An isoleucine lies at the heart of this site, on a helix that carries two arginines before it and a methionine and a phenylalanine just after. It belongs to the target, a SpoIIAA-like protein from Flavobacteriaceae, and the binder facing it is a helical miniprotein of 63 residues.

Target: MNKENAIKEYNLEVGKVTFYDNYLIIEVAEGVSFDYQKAKELSRLTNLHFEGRPFGYISHRINSYSIEATDYTKIKEVFPNLEAFAVVVFNRVQESSVRIENMFFEDGIMTFDDLITAEAWIREQLS

Starting binder: QQRFSLLEFLKSNSKAQELYQRLQNAFFNPDDDDDDEPDYIEDLVDEFFDYLFDHGFDGFFFQ

Predicted structure:
Amino acid sequence: MNKENAIKEYNLEVGKVTFYDNYLIIEVAEGVSFDYQKAKELSRLTNLHFEGRPFGYISHRINSYSIEATDYTKIKEVFPNLEAFAVVVFNRVQESSVRIENMFFEDGIMTFDDLITAEAWIREQLS
Amino acid sequence: QQRFSLLEFLKSNSKAQELYQRLQNAFFNPDDDDDDEPDYIEDLVDEFFDYLFDHGFDGFFFQ
């Protein structure tokens, strides 16, 4: 669907990360504890691919994993050039989790039901 | 600045910590077959938000 225009795809221990010109899609693997340290490791790839340019981040939550919501207070330290953050959710529990995560993220997390609408929104924010 | 105040409140207030921990524990168990679990979790989120609102953290809620 969106894979034809992907620049690079990584299959990391934390999950699959696909880079486009000015945004990424991450699909965190089942059972992962996604924390500040893992986000710092991901930031090395974002620095490589975006080279300091503004970028968008889509969390495509197709698997169950844990995240420490209070770590969002560190998001600007980890991703200083992040401009838009979207989450694609698939159930009510994930929606509830994002409501909590959003309390610790100053710029706001936008939720979507599918990748197509999330990608459209991201492109609009970055244009 | 407000996020740091919320983080500090969460660290120092036992009721806020308890509610937060109950939410995080519930999020960690996504395979629960209980049909009522999403409702329970939504009620717990609302309880947490109400508690924070009552303690002056009303600037974190979007429309």
């Amino acid at each position: 669907m969106n894979k034809e225009n992907a620049i690079k795809e990584y299959n990391l221990e934390v999950g699959k990360v696909t880079f486009y010109d000015n945004y990424l899609i991450i699909e965190v693997a089942e059972g992962v504890s996604f924390d500040y340290q893992k986000a710092k490791e991901l930031s090395r790839l974002t620095n490589l691919h975006f080279e300091g340019r503004p970028f968008g981040y889509i969390s495509h939550r197709i698997n169950s994993y844990s995240i420490e919501a209070t770590d969002y207070t560190k998001i600007k330290e980890v991703f200083p050039n992040l401009e838009a953050f979207a989450v694609v959710v698939f159930n009510r529990v994930q929606e509830s989790s994002v409501r909590i995560e959003n309390m610790f993220f100053e710029d706001g997390i936008m939720t979507f039901d599918d990748l197509i609408t999330a990608e459209a929104w991201i492109r609009e924010q970055l244009s | 600045q407000q996020r740091f105040s919320l983080l500090e409140f969460l660290k120092s207030n036992s009721k806020a910590q308890e509610l937060y921990q109950r939410l995080q524990n519930a999020f960690f168990n996504p395979d629960d077959d209980d049909d009522d679990e999403p409702d329970y979790i939504e009620d717990l989120v609302d309880e947490f938000f109400d508690y924070l609102f009552d303690h002056g953290f009303d600037g974190f809620f979007f429309q």

All structures and binding effects described here come from computation, not experiment.

At the outset, the binder's second and third helices gather L23, F27, V45, F48 and F49 around the target's I100. Binder Y20 and Q24 make hydrogen bonds along the target's I67 to A69, the first helix meets T70, M103 and F104, and acidic binder residues pair with R92 and R99. Residues numbered 64 or above are the target's, and lower numbers are the binder's unless marked. Each set of changes is made on the best design so far and is kept only if it improves on that design.

L10→M/F49→T/L52→Y is predicted to leave affinity about as it is. M10 still rests on F104 and Y52 on M103. The small T49 keeps M103 but loses R99 and I100, which suggests that a ring at 49 is dispensable. The starting design remains the reference.

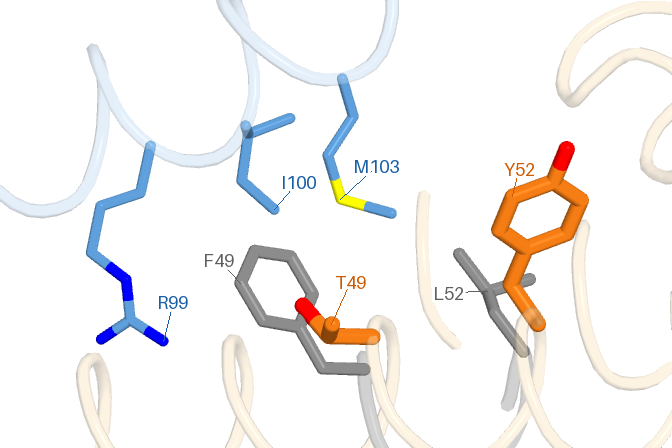
F49→T and L52→Y beside the target's R99, I100 and M103, with old side chains gray, new ones orange and target residues blue. Here and below, any dashes link polar atoms that lie close in one sampled model; a bond that most other predictions lack is treated as absent in the text.

When Y20→H/D39→W/F60→I is introduced, modelled binding is greatly weakened. No reliable placement on the target emerges. Y20 had hydrogen-bonded to E68 and the A69 backbone, a reach the shorter histidine may lack, but the acid that paired with R92 is removed too.

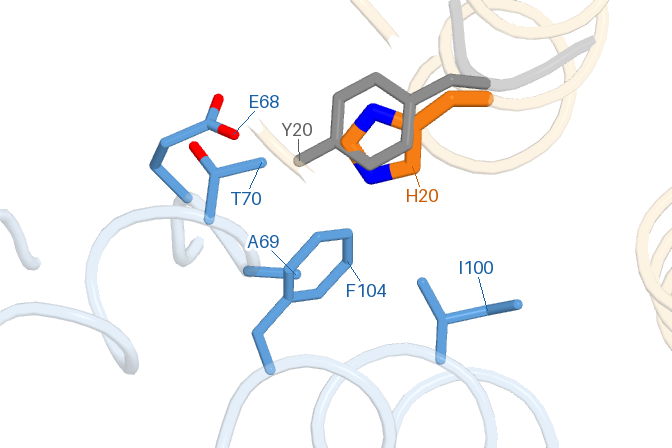
Y20→H, laid onto the earlier design's pose, near E68, A69, T70 and I100.

The V45→I/L52→M design looks like a worse binder in the prediction. I45 touches S96 instead of I100, and M52 lets go of M103. The D39–R92 and D46–R99 salt bridges disappear, although E42 picks up R99. The extra bulk at 45 may shift the third helix.

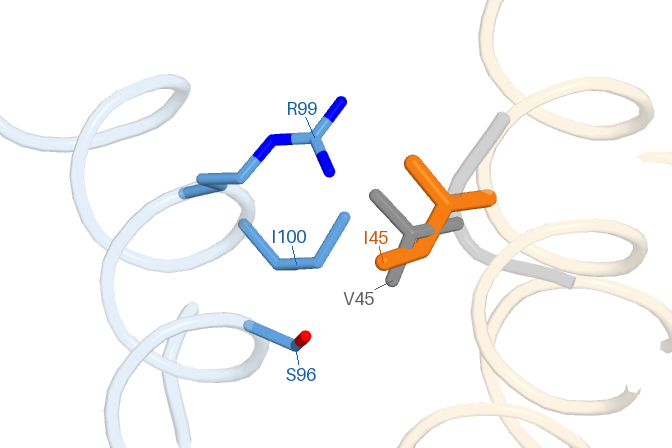
V45→I with S96, R99 and I100.

Y20→R/F27→L sharply lowers predicted affinity. R20 forms a salt bridge with E68 but gives up tyrosine's packing on A69, T70 and I100. L27 also falls short of I100, and Q24 loses its bond to the I67 backbone. A charge pair seems poor compensation for two aromatic rings.

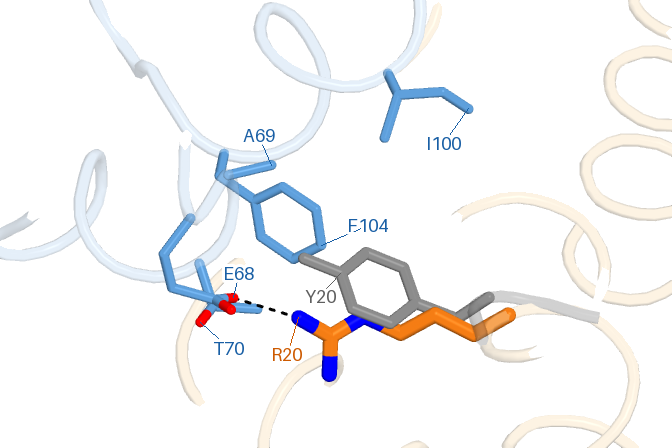
Y20→R with E68, A69, T70 and I100.

With F27→W/P30→L/F62→I, computed binding is much weaker. W27 lies against V93 and S97, leaving S96 and I100, while L30 reaches V93 and I62 only grazes N102. The larger ring may fit poorly where phenylalanine sat.

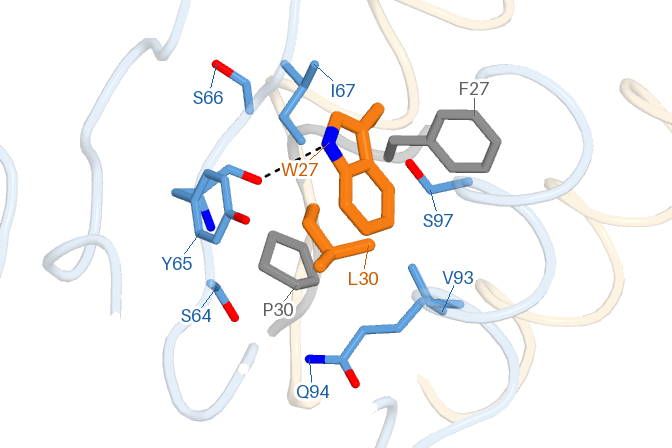
F27→W and P30→L near S66, I67, V93 and S97.

The L7→W/F27→H/V45→L design is expected to bind far worse. The complex cannot be modelled with confidence, so there are no new contacts to read. Both F27 and V45 had covered I100, and a polar ring and a longer chain could each disturb that fit.

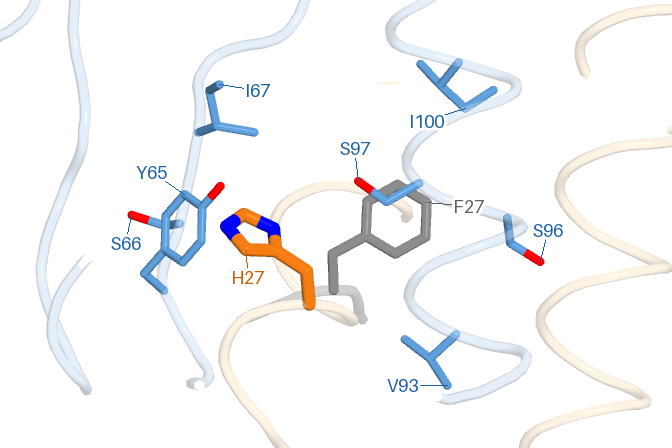
F27→H, laid onto the earlier design's pose, near S96, S97 and I100.

F28→L/P38→G weakens predicted affinity. L28 keeps S66 and adds the target's G31 and Y65, whereas G38 scarcely meets R92, against which proline packed. Glycine may also loosen the beginning of the third helix.

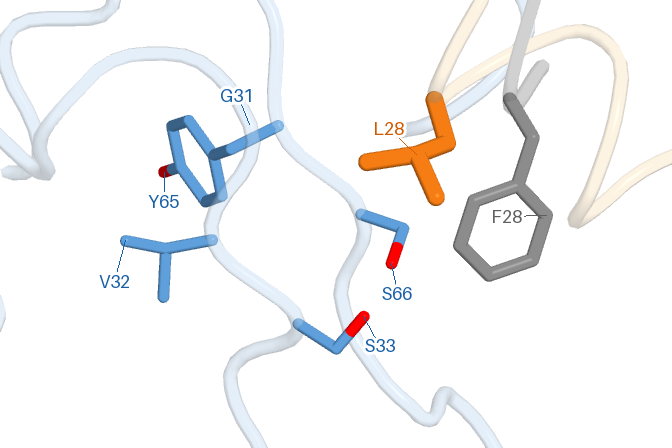
F28→L with the target's G31, Y65 and S66.

Introducing F4→E/F28→N improves modelled binding. Position 4 has no lasting target contact in either form. N28 keeps the contact with S66 and adds a hydrogen bond to the I67 backbone, which a phenyl ring cannot offer. Elsewhere Y20 gains F104, P38 gains V93 and F60 gains M103. The new bond is a plausible cause, though the changes are not tested apart. Both are carried forward.

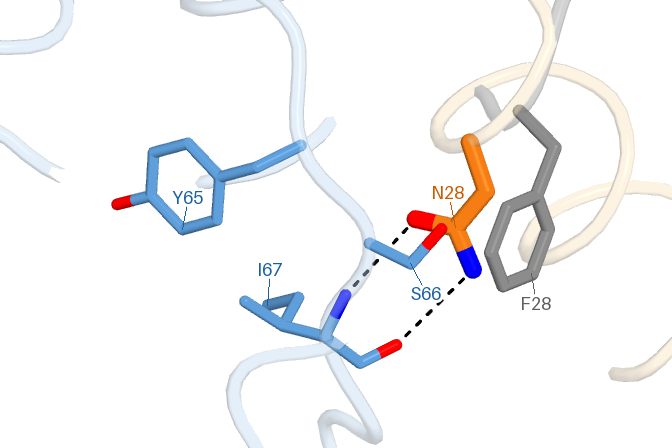
F28→N with Y65, S66 and I67.

The Q24→P/P38→L design is predicted to be a far worse binder than the best design so far. L38 retains R92 and V93, but P24 drops out of the interface, and neither it nor N28 bonds to the I67 backbone. Proline within the second helix probably distorts it.

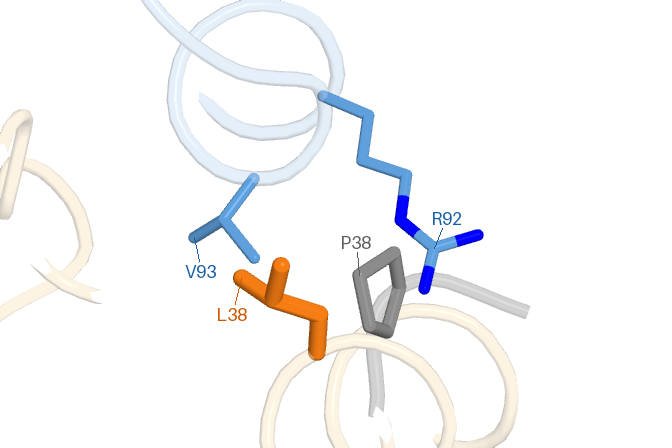
P38→L with R92 and V93.

Y20→A/Q24→E greatly reduces predicted affinity. No dependable binding arrangement is found. Alanine can supply neither Y20's packing nor its hydrogen bonds to E68 and the A69 and T70 backbone. E24, unlike glutamine, cannot donate a side-chain hydrogen bond, and it brings negative charge near E68.

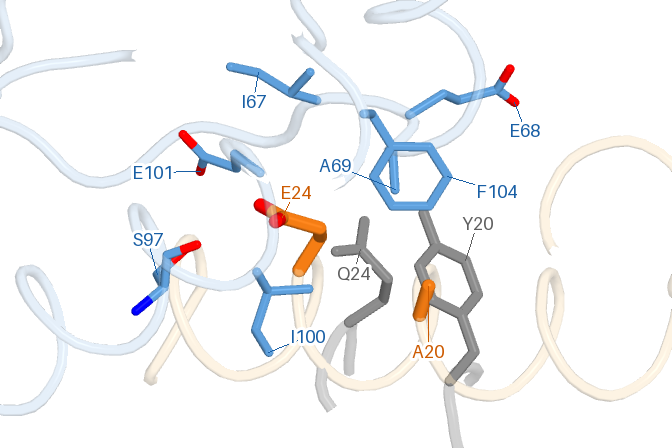
Y20→A and Q24→E near I67, E68, A69 and I100.

When N28→I/V45→I is introduced, computed binding falls steeply. I28 cannot bond to the I67 backbone and only brushes the target's S33 and S64 to S66. I45 again trades I100 for S96, and Y20 loses its hold on T70 and its packing on A69. Both changes may contribute.

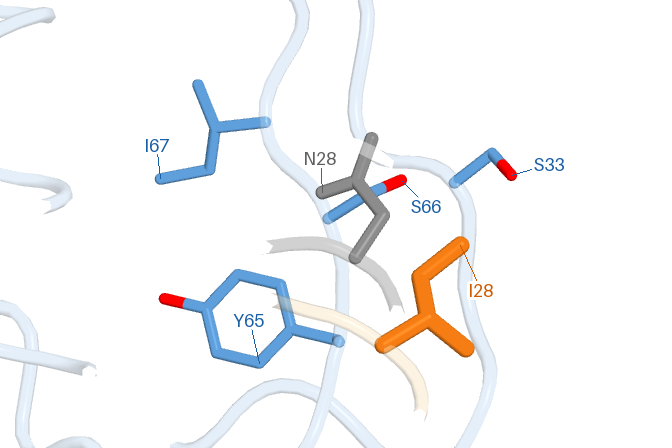
N28→I with the target's S33, Y65, S66 and I67.

The F27→W/V45→T/F60→E design looks far worse in the model. W27 spreads over A69, V93, S96, S97 and I100, and both it and T45 hydrogen-bond to S96. Yet T45 leaves I100, E60 leaves M103, L10 and Y20 leave F104, and the N28 bond to I67 breaks. Local gains apparently come at the expense of the wider fit.

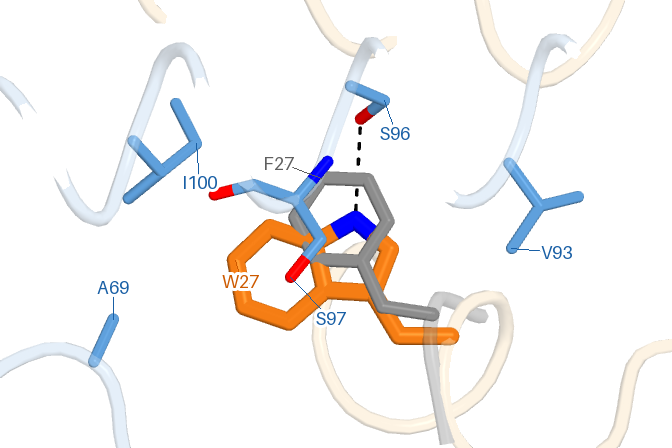
F27→W with A69, V93, S96, S97 and I100.

R3→Y/D39→E leaves predicted affinity essentially unchanged. Y3 adds packing on T73 and F105 and bonds to the backbone of E106 instead of M103. E39 loses the salt bridge to R92. The effects may cancel, or both may be small, and neither change is kept.

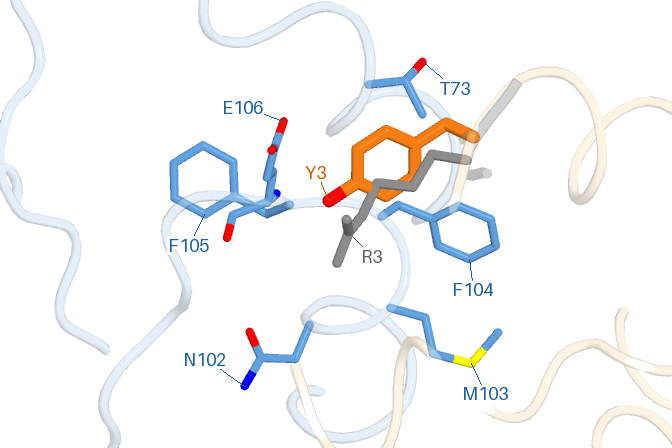
R3→Y with T73, M103, F104, F105 and E106.

With F27→W/D39→N/F49→I, modelled binding is greatly weakened. W27 keeps phenylalanine's partners and bonds to S96, N39 reduces the R92 salt bridge to a hydrogen bond, and I49 retains only I100. The L23–I100, Y20–F104 and N28–I67 contacts are lost. Tryptophan at 27 recurs in large losses, which suggests crowding, though it never appears alone.

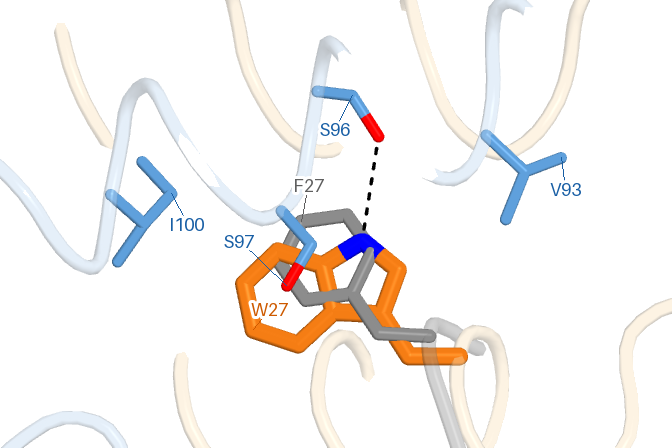
F27→W with V93, S96, S97 and I100.

The P38→V/E42→D design is expected to bind less well. V38 loses V93. The shorter D42 still pairs with R92, but the salt bridges of D39 and D46 vanish and V45 leaves I100, as though the third helix has shifted.

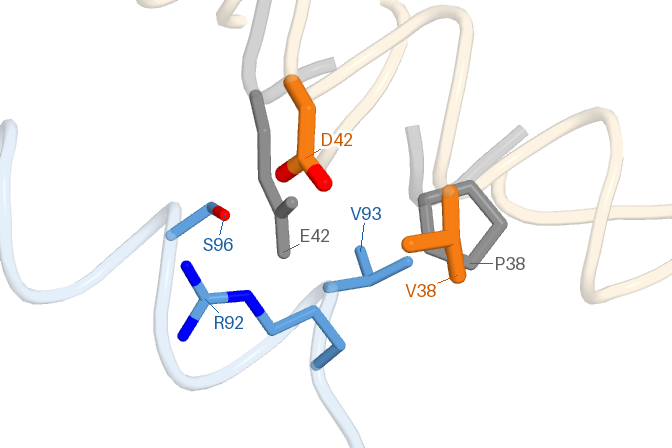
P38→V and E42→D with R92, V93 and S96.

P38→S/L52→K lowers predicted affinity. S38 keeps R92 but loses V93. K52 still lies on M103, and D35 gains a salt bridge to R92, while F49 loses I100 and F60 loses M103. The added charge pair does not seem to repay the lost nonpolar packing.

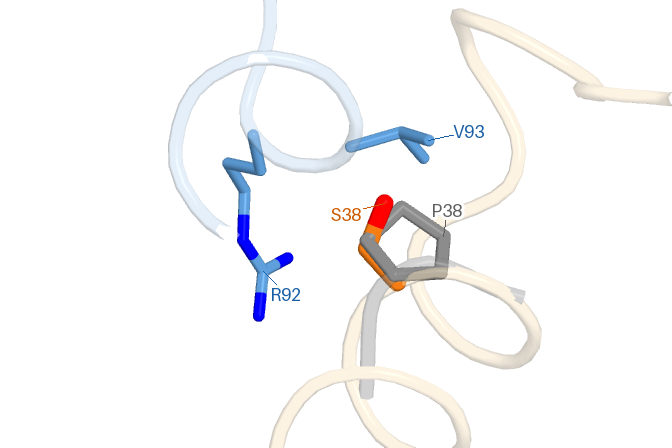
P38→S with R92 and V93.

When Y20→R/E42→Y is introduced, computed binding is far weaker. The binder finds no convincing position on the target. The changes remove both the tyrosine that spanned E68 to F104 and an acid paired with R92, and either loss could matter.

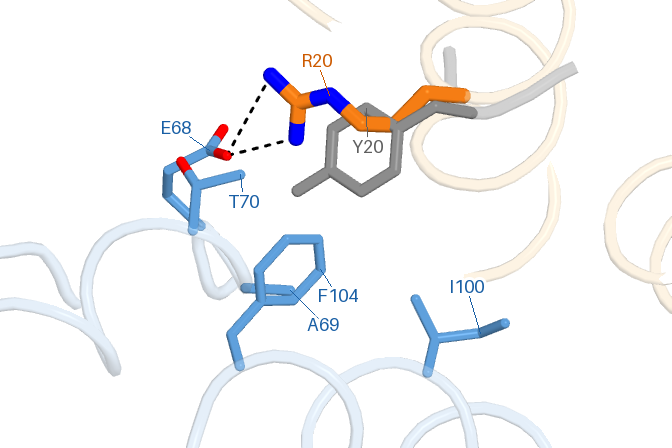
Y20→R near E68, A69, T70 and F104.

The R3→A/L7→K/D35→E design is predicted to be a better binder. A3 still touches F104 and E106, without arginine's bond to the M103 backbone. K7 gives up leucine's contact with F104, keeps T70 and hydrogen-bonds to T73, which E4 now also touches. E35 stays clear of the target. Polar partners may suit these threonines, even though K7 approaches the like charge of K74. All three changes are carried forward.

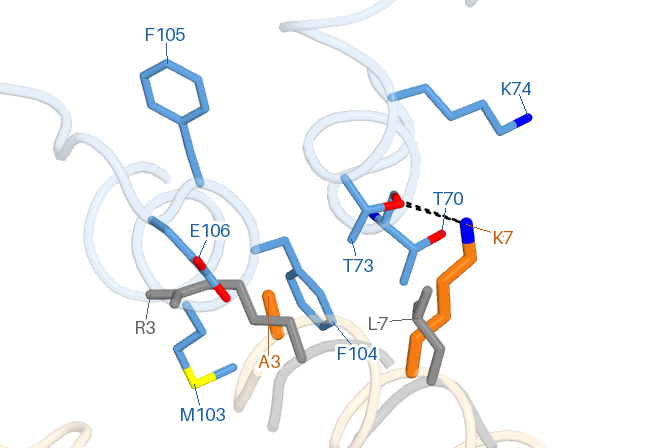
L7→K and R3→A with T70, T73, K74, F104 and E106.

Q24→M/F49→R improves predicted affinity. M24 exchanges the bond to the I67 backbone for packing on A69 and I100, while N28 continues to bond to I67. R49 gives up the ring's packing and sits near the similarly charged R99, so its contacts do not explain a gain. Methionine's nonpolar fit is the likelier reason, though it is not tested alone. Both changes are kept.

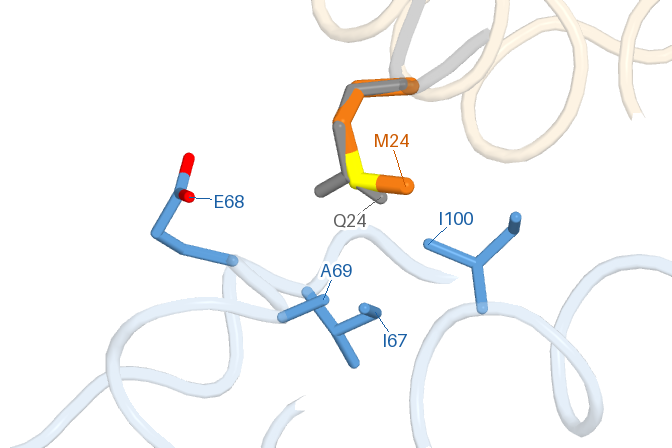
Q24→M with I67, E68, A69 and I100.

This design is the best overall, with a confidently modelled interface and far better predicted binding than the start. It carries R3→A/F4→E/L7→K/Q24→M/F28→N/D35→E/F49→R.

Final binder: QQAESLKEFLKSNSKAQELYQRLMNAFNNPDDDDEDEPDYIEDLVDEFRDYLFDHGFDGFFFQ

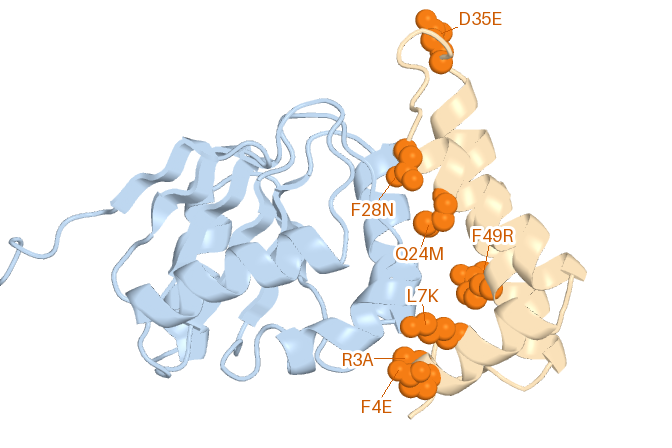
The whole final complex, with the target pale blue, the binder pale orange and side chains that differ from the start as orange spheres.

The predictions favor a close nonpolar fit around the target's I100, supplied by binder L23, M24, F27, V45 and F48, with L6, L10, L52 and F60 covering M103 and F104. They favor tyrosine at 20, whose ring packs while its hydroxyl can hydrogen-bond around E68 to T70. At the edges they favor polar partners: asparagine at 28 for the I67 backbone, and E4 and K7 for T73. Proline at 38 appears to suit R92 and V93, with acids at 39, 42 and 46 facing R92 and R99. Positions 3 and 49 seem more permissive.

The predictions disfavor replacing Y20, F27, P38 or V45, placing proline in the second helix, and returning to a greasy side chain at 28. Because every change comes with others, these are patterns across designs and not isolated effects. In the models, a new salt bridge or a larger ring brings no benefit when the packing around I100, M103 and F104 gives way.